Our target is a bacterial single-stranded DNA-binding protein, which coats and protects exposed strands of DNA. Our binder is a nanobody, numbered sequentially along its chain. Every structure and binding effect we discuss is computed, and none is measured.

The target sequence: MWNNRVILSGNLVKDVEVKVTEGESSKHVANFTVAVQRPQSKDAVADFINCVAWGQPADYLGQYGKKGSHITIEGELRTRNYERDGQKVYVTEIYVSSCHVEKKKDIEESMEEE

The starting nanobody: QVQLQESGGGLVQAGGSLRLSCAVSGIKASDAIMYWYRQAPGKQRELVAIIFMDDRTVYADSAKGRFTISRDNTKNTVYLQMDNLKPEDTAVYYCNALYGMQYYWGQGTQVTVSS

Predicted complex (target, then binder):
């Protein structure tokens, strides 16, 4: 059995933008970054996690995903590379299979409940 | 249920204009993300334009500057205005909606651009 699954929550670092890819068939994609807080860190350190979504998840994030929105995502880790100055650069990112954007109202209500 | 009915296709000369309409029933078009796709003979179906619920739009490179997606909420209709048409725009054009986490498709309307 091969396991490759990531589940995390964090905040969007900027508004999610949907782009259409060039080529034989146009596909829609969203590349975005999630800031994930380290729960034990005294220094308020965040990890900035690269994510990519295609199709429906991309469109959903394009509709609802604003800078600062708290989101939960599930997906798998994948790598890609590109060339810079004659050398390959490898990037690891989460390919999103599902996601949920928490609405601003829900966040404020949650903070007020005890 | 949700039904999408395209109209406005036809034959047009290169350089001409055409407006496609997508009549939406069963839901409000403003409650869905709406799309135009097209499929030319021998090619895969490709995205042309997206309009989000808040009227933000995204276009494929082939459509930028020439095509405009819009929505008229009083008529519950989505449009694709196509200007400066070229023979390579010849295709069947499809209206598509994302609503309730499901895609809904129209049957398509033929656009033919002659030189």
């Amino acid at each position: 059995m091969w396991n490759n699954r990531v589940i995390l929550s964090g905040n969007l670092v900027k508004d999610v933008e949907v782009k259409v890819t060039e080529g034989e068939s146009s596909k829609h994609v969203a590349n975005f970054t999630v800031a994930v807080q380290r729960p034990q860190s005294k220094d308020a350190v965040a990890d900035f996690i690269n994510c990519v979504a295609w199709g429906q998840p991309a469109d959903y994030l394009g509709q609802y995903g604003k800078k600062g929105s708290h989101i939960t995502i599930e997906g798998e880790l994948r790598t890609r590379n590109y060339e810079r100055d004659g050398q390959k650069v490898y990037v690891t990112e989460i390919y999103v299979s599902s996601c949920h954007v928490e609405k601003k109202k829900d966040i404020e209500e949650s903070m007020e409940e005890e | 249920q949700v039904q999408l009915q395209e109209s406005g296709g036809g034959l047009v000369q290169a350089g001409g204009s055409l407006r496609l309409s997508c009549a939406v029933s069963g839901i409000k078009a403003s409650d869905a993300i709406m799309y135009w796709y097209r499929q030319a003979p021998g090619k895969q179906r490709e995205l042309v334009a997206i309009i989000f619920m808040d009227d933000r739009t995204v276009y494929a490179d082939s459509a930028k500057g020439r095509f405009t997606i819009s929505r008229d909420n009083t008529k519950n209709t989505v449009y694709l205005q196509m200007d400066n048409l070229k023979p390579e725009d010849t295709a069947v054009y499809y209206c598509n909606a994302l609503y309730g986490m499901q895609y809904y498709w129209g049957q398509g309307t033929q656009v033919t651009v002659s030189s």

The nanobody sits against a target helix that carries Q56, D59 and Q63. From CDR1, I33 and Y35 lean on D59, and Y35 also hydrogen-bonds to it. From CDR2, F52 covers the target's V18, D59, G62 and Q63, while M53 and R56 add hydrogen bonds. CDR3 brings L98 and Y103 to Q56. Beside the helix, the binder's L47, I50 and V58 meet a patch formed by the target's V20 and H28.

Each round is compared with the baseline, the best design so far. Substitutions are always in the binder.

## Round 1: F52W

With F52W, the predicted association with the target seems to deteriorate. The CDR2 phenylalanine lies across the target's V18, D59, G62 and Q63, whereas the tryptophan variant cannot be placed reliably. Glycine leaves a shallow spot on a helix, and perhaps that spot suits a single ring better than a bulky indole.

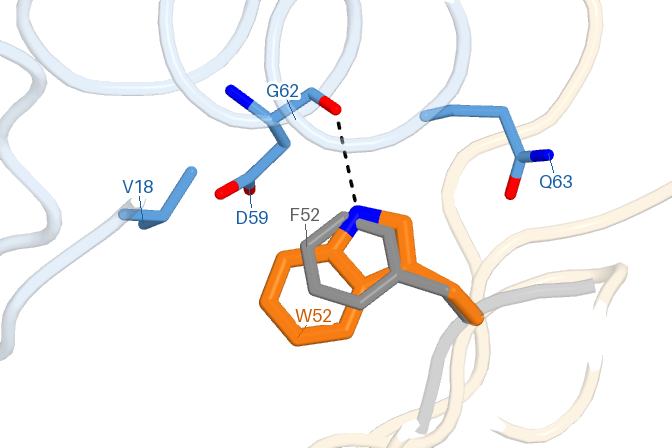
F52W near the target's V18, D59, G62 and Q63, with the old side chain gray, the new one orange and target residues blue. Throughout, dashed lines are the polar contacts of just the one model drawn; the description keeps to bonds found in a majority of the models.

## Round 2: F52T

Under F52T, the interface is predicted to become much weaker. Again no dependable binding arrangement emerges. Threonine is probably too short and polar to cover the same surface. With both a larger and a smaller residue falling behind, we infer that phenylalanine is a close fit.

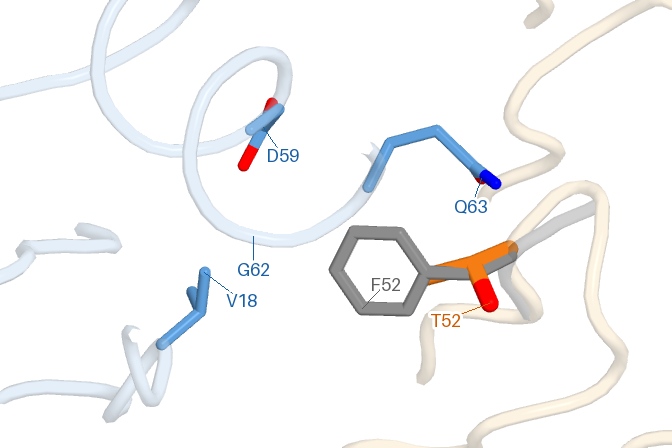
F52T beside the target's V18, D59, G62 and Q63.

## Round 3: I33N and M101Y

Now, when it comes to I33N and M101Y, modelled binding gets far worse. In the baseline, I33 rests on the target's D59, and M101 in CDR3 only grazes Q56. The variant's position on the target is uncertain. Lost nonpolar packing at 33 or a stiff ring at 101 could be responsible, and we cannot separate them.

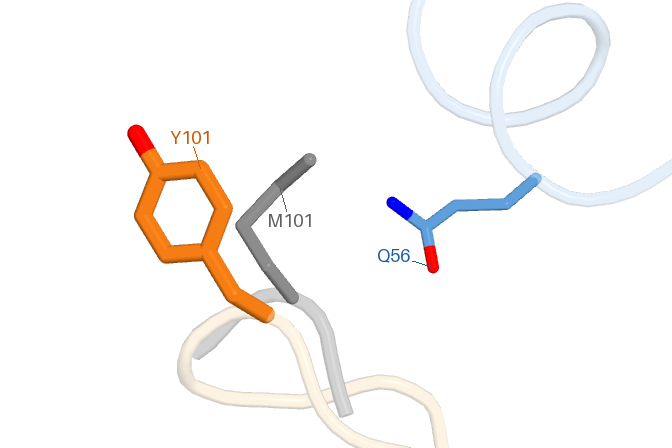
M101Y with the target's Q56.

## Round 4: Y103A

With Y103A, the computed association seems to improve. The CDR3 tyrosine presses on the target's Q56, which alanine hardly reaches. Elsewhere, the binder's M101 gains packing against the target's Y60, while F52 loses touch with G62. Removing the ring may let CDR3 settle better against the helix. We carry Y103A into the baseline.

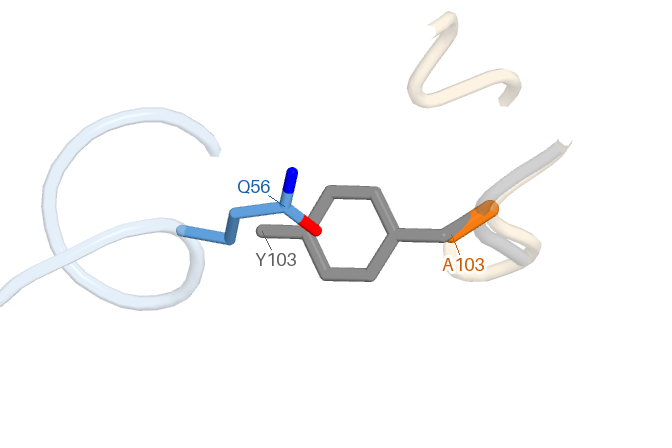
Y103A next to the target's Q56.

## Round 5: Y35N

Under Y35N, we expect a much weaker interface. In this baseline, Y35 lies against the target's Q56 and D59 and hydrogen-bonds to D59. With asparagine, the complex has no trustworthy geometry. An amide can make hydrogen bonds too, but it likely lacks the reach and broad face of tyrosine.

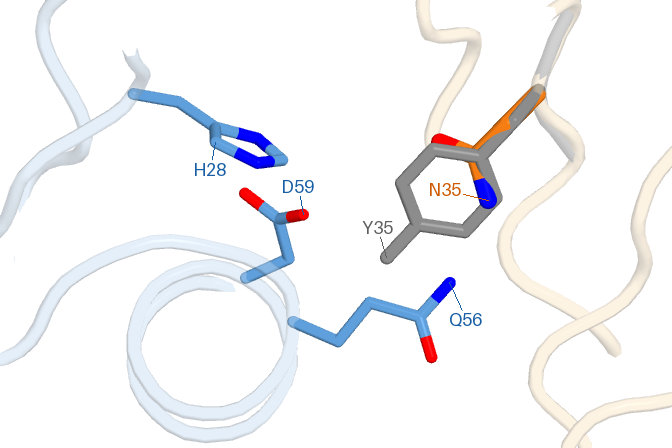
Y35N among the target's H28, Q56 and D59.

## Round 6: L98Q

When it comes to L98Q, predicted binding gets worse. Glutamine still sits against the target's Q56, as this CDR3 leucine does. The binder's Y35, however, loses its packing on Q56, though F52 regains G62. A polar amide may be a poorer filler here than a branched hydrocarbon, even beside a polar target residue.

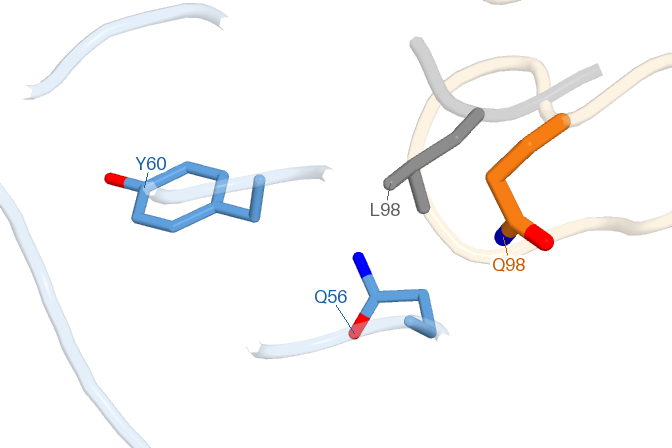
L98Q near the target's Q56 and Y60.

## Round 7: I33Y

With I33Y, the modelled association seems to deteriorate sharply. I33 now nestles against the target's D59 and Q63, and the tyrosine variant finds no convincing fit. The ring plausibly crowds the helix. This time the substitution stands alone, so we can say that position 33 is sensitive.

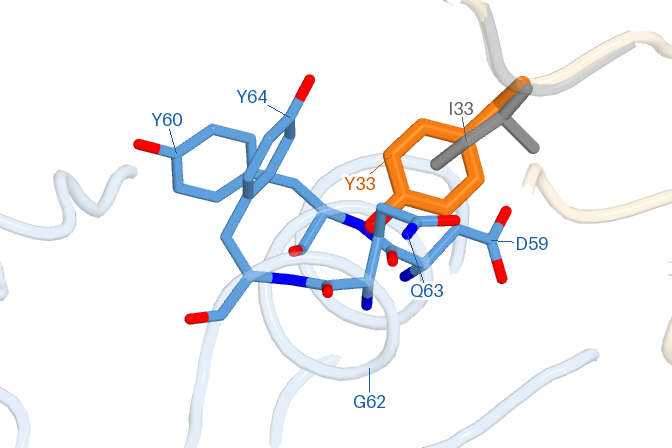
Position 33's substitution, I33Y, beside the target's D59, Y60, G62, Q63 and Y64.

## Round 8: I50V

Under I50V, the interface is predicted to be neither stronger nor weaker. Isoleucine in CDR2 leans on the target's H28, while valine, one carbon smaller, just brushes it. That bit of packing apparently matters little. The baseline keeps isoleucine.

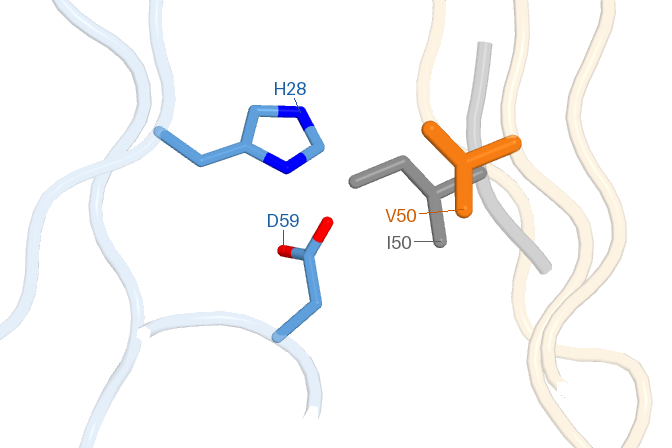
I50V with the target's H28 and D59.

## Round 9: Y35R

Now, for Y35R, computed binding gets far worse. Arginine does form a salt bridge with the target's D59, but tyrosine's packing on Q56 and D59 is gone. So is a hydrogen bond from the binder's N96 to Q56, although F52 picks up G62. Taken with Y35N, this suggests that the site needs the ring along with the hydrogen bond, and that an opposite charge cannot replace them.

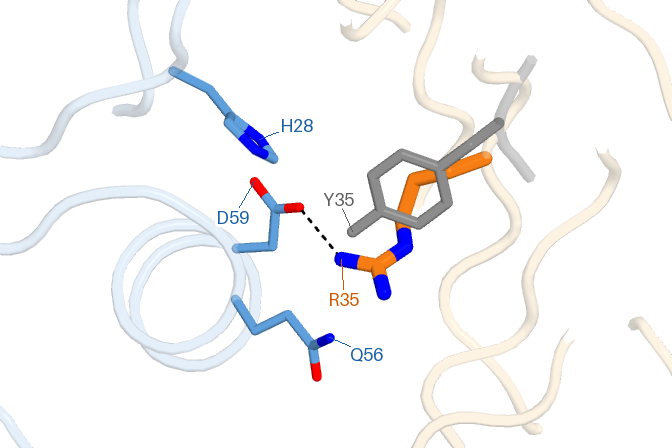
Y35R among the target's H28, Q56 and D59.

## Round 10: Y59T

With Y59T, the predicted association seems to hold. This CDR2 tyrosine only skims the target's V20, and threonine makes no lasting contact. A residue at the rim presumably has little to lose. The baseline is unchanged.

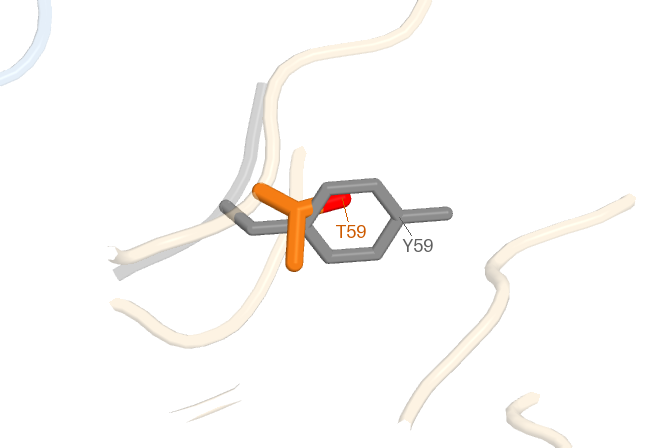
Y59T, with no target residue close enough to draw.

## Round 11: R56L

Under R56L, the modelled interface becomes much weaker. The binder's R56, in CDR2, hydrogen-bonds to the backbone of the target's G62. A leucine side chain cannot do that, and the variant has no well-defined placement. The bond may help anchor CDR2 in this baseline, though losing the charge could also matter.

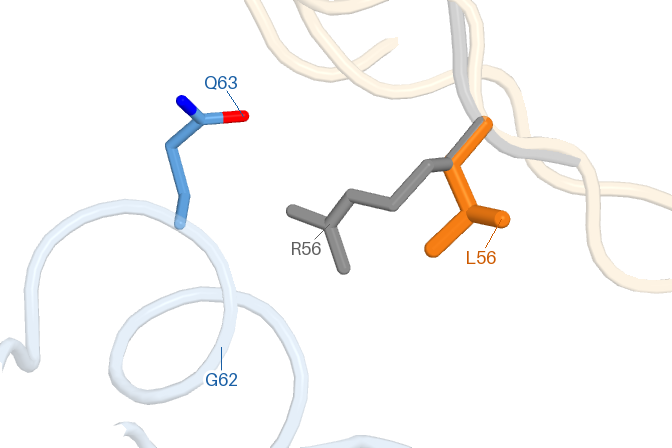
R56L near the target's G62 and Q63.

## Round 12: M34R

When it comes to M34R, predicted binding gets better. Neither methionine nor arginine at this CDR1 position keeps a contact with the target, so the contacts do not explain the gain. An indirect effect on its neighbours I33 and Y35 is conceivable. M34R joins Y103A in the baseline.

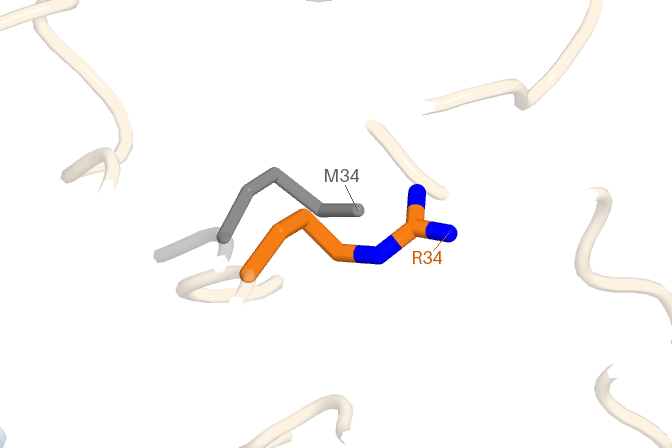
M34R, with no target residue within drawing range.

## Round 13: D31Y and I50T

With D31Y and I50T, the computed association seems to improve. In CDR1, aspartate scarcely meets the target's Y64, whereas tyrosine lies against I107, S110 and M111 on the target's C-terminal helix. That largely nonpolar patch is a natural partner for a ring. Threonine at 50 keeps isoleucine's contact with H28.

Other contacts shift too. The binder's K28 gains a hydrogen bond to the S110 backbone and a salt bridge with E113, and its V58 reaches H28. Meanwhile, F52 leaves Q63 and R56 gives up its bond to G62. It is tempting to credit the tyrosine, but the substitutions arrive together. Both enter the baseline.

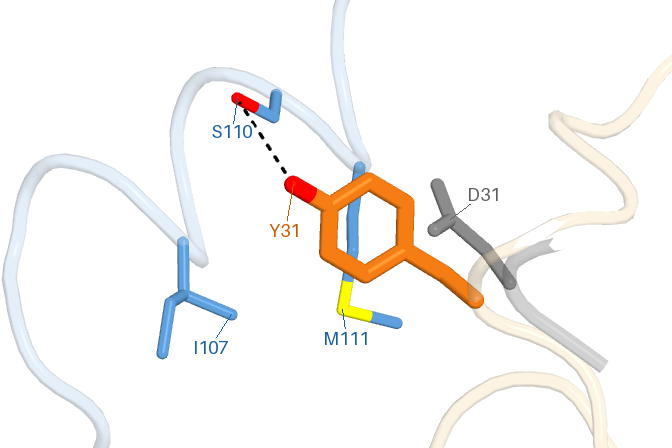
D31Y with the target's I107, S110 and M111.

## Round 14: L98N

Under L98N, we expect the interface to become much weaker. Leucine now contacts both Q56 and Y60 of the target. Asparagine stays on Q56 and adds a hydrogen bond to its backbone, but loses Y60. The binder's K28 also releases S110 and E113, and its D61 loses a bond to the G23 backbone. As with glutamine, an amide appears to be a poor exchange for leucine's nonpolar bulk.

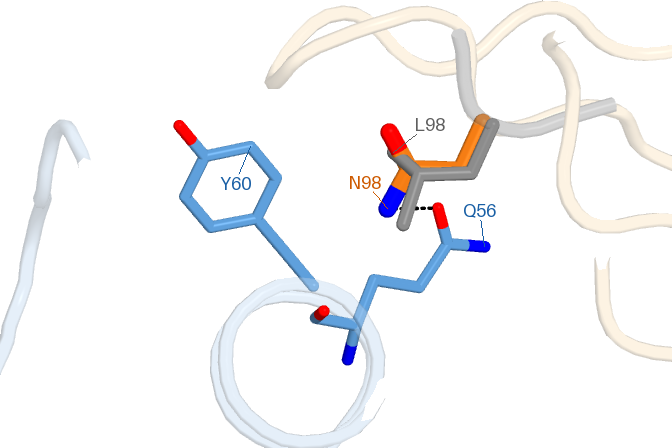
L98N near the target's Q56 and Y60.

## Round 15: N96I

Now, with N96I, modelled binding gets far worse. Asparagine at the base of CDR3 hydrogen-bonds to the target's Q56, while isoleucine makes only glancing contact. The binder's framework Y37 loses its own bond to Q56, and K28 loses S110 and E113. We infer that Q56 needs polar partners on this side, even while leucine suits it at 98.

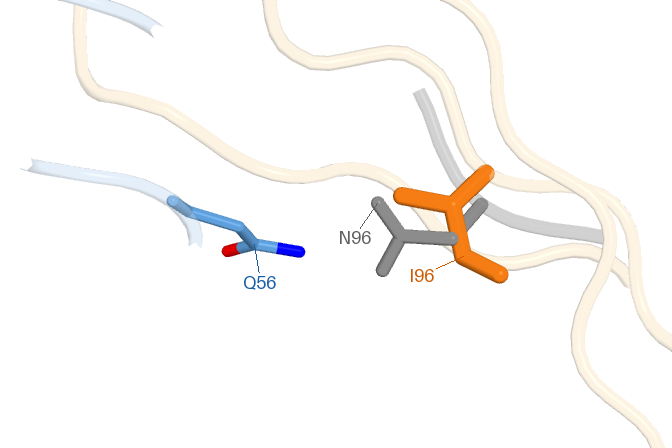
N96I next to the target's Q56.

## Round 16: G100N

With G100N, the predicted association seems to deteriorate. This CDR3 glycine lightly touches the target's Y60 and M111, and asparagine retains only the faint M111 contact. The salt bridge from the binder's K28 to E113 disappears. Glycine may permit a turn or a close approach that a side chain hinders.

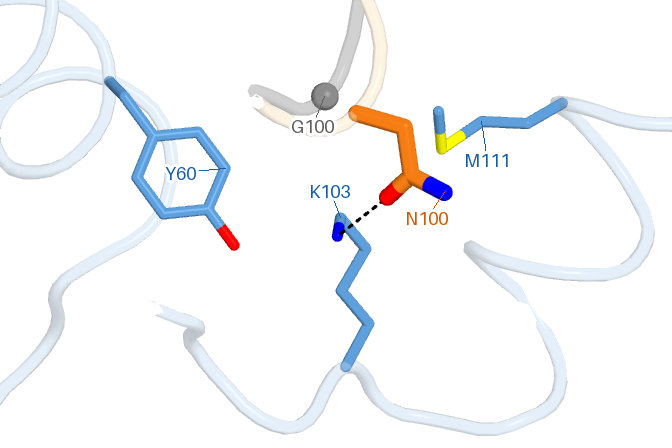
G100N among the target's Y60, K103 and M111.

## Round 17: Y31D and A103Y

Under Y31D and A103Y, the computed interface becomes much weaker. Both restore starting residues. The baseline has Y31 on the target's I107, S110 and M111, and A103 just grazing Q56, but the variant cannot be positioned with confidence. This agrees with the earlier gains without telling us which reversal costs more. It also suggests that R34 and T50 are not enough by themselves.

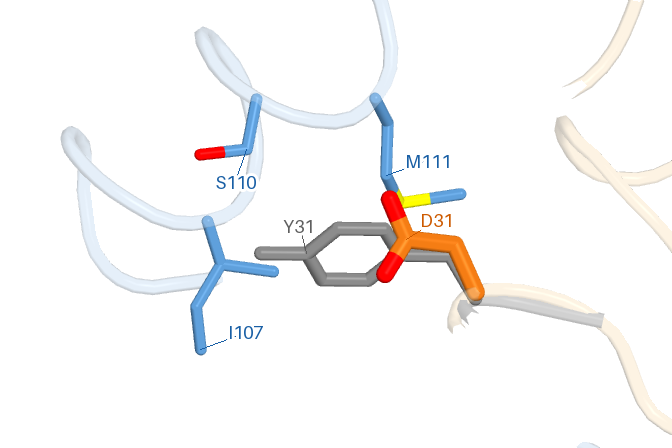
Y31D beside the target's I107, S110 and M111.

## Round 18: G100Q

When it comes to G100Q, predicted binding gets worse. Glutamine keeps neither of glycine's light contacts with the target's Y60 and M111. The binder's neighbouring Y99 loses its hydrogen bond to the M111 backbone, and K28 lets go of S110 and E113. Both amides thus appear to disturb the grip on the C-terminal helix.

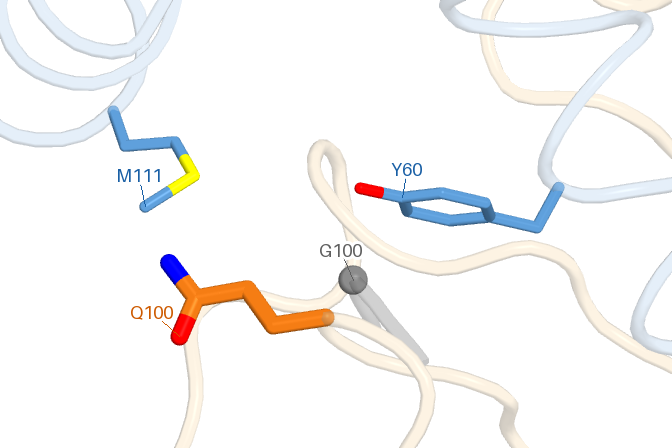
G100Q near the target's Y60 and M111.

## Round 19: M53H

With M53H, the modelled association seems to deteriorate. Methionine in CDR2 lies on the target's Q63 and Y64 and bonds to Q63 through its backbone. Histidine keeps all this and adds hydrogen bonds to both residues. The binder's Y31 also gains a backbone bond to Y64, while K28 loses its bond to S110. The contacts do not readily explain the result, though shedding water from a polar ring may cost more than the new bonds repay.

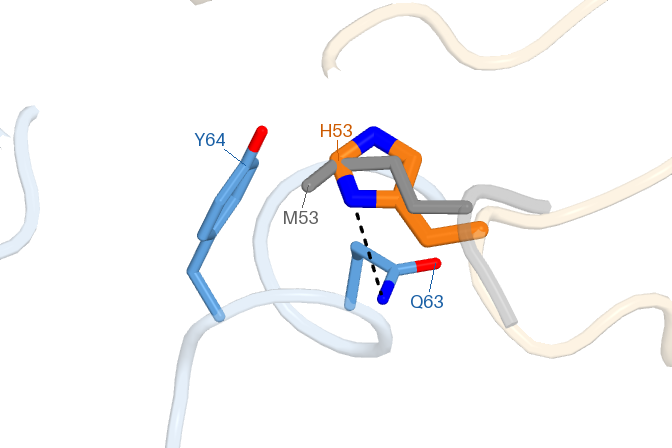
M53H with the target's Q63 and Y64.

## What this target wants

The best design is the one from round 13, carrying D31Y, M34R, I50T and Y103A. It is predicted to bind far better than the start, with moderate confidence in the modelled interface.

Its sequence: QVQLQESGGGLVQAGGSLRLSCAVSGIKASYAIRYWYRQAPGKQRELVATIFMDDRTVYADSAKGRFTISRDNTKNTVYLQMDNLKPEDTAVYYCNALYGMQAYWGQGTQVTVSS

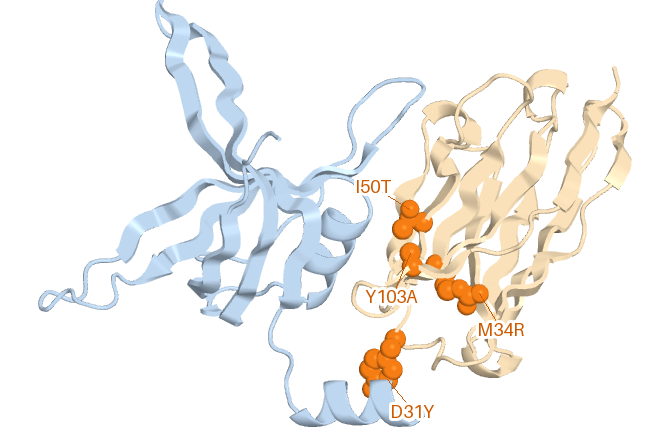
The whole final complex, with the target pale blue, the binder pale orange and the side chains that differ from the start as orange spheres.

The predictions favor a close fit along the target helix from Q56 to Y64. On the binder, that means tyrosine at 35 for both packing and a hydrogen bond to D59, with isoleucine at 33 and phenylalanine at 52 beside it. Methionine at 53 covers Q63 and Y64. The target's Q56 takes hydrogen bonds from the binder's N96 and Y37, and nonpolar packing from L98.

They also favor reaching the target's C-terminal helix through the binder's Y31, K28 and Y99, with glycine kept at 100. Alanine is preferred to tyrosine at 103. Arginine is favored at 34 for reasons that remain unclear, and over leucine at 56, although its hydrogen bond is absent from the final model. Binder positions 50 and 59 look more forgiving.

What the predictions discourage is a ring at 33, resizing 52, amides at 98 or 100, and a nonpolar residue at 96. Be wary, too, of trading a well-packed side chain for a new polar contact: at 35, 53 and 98, a salt bridge or extra hydrogen bonds appear, yet predicted binding falls.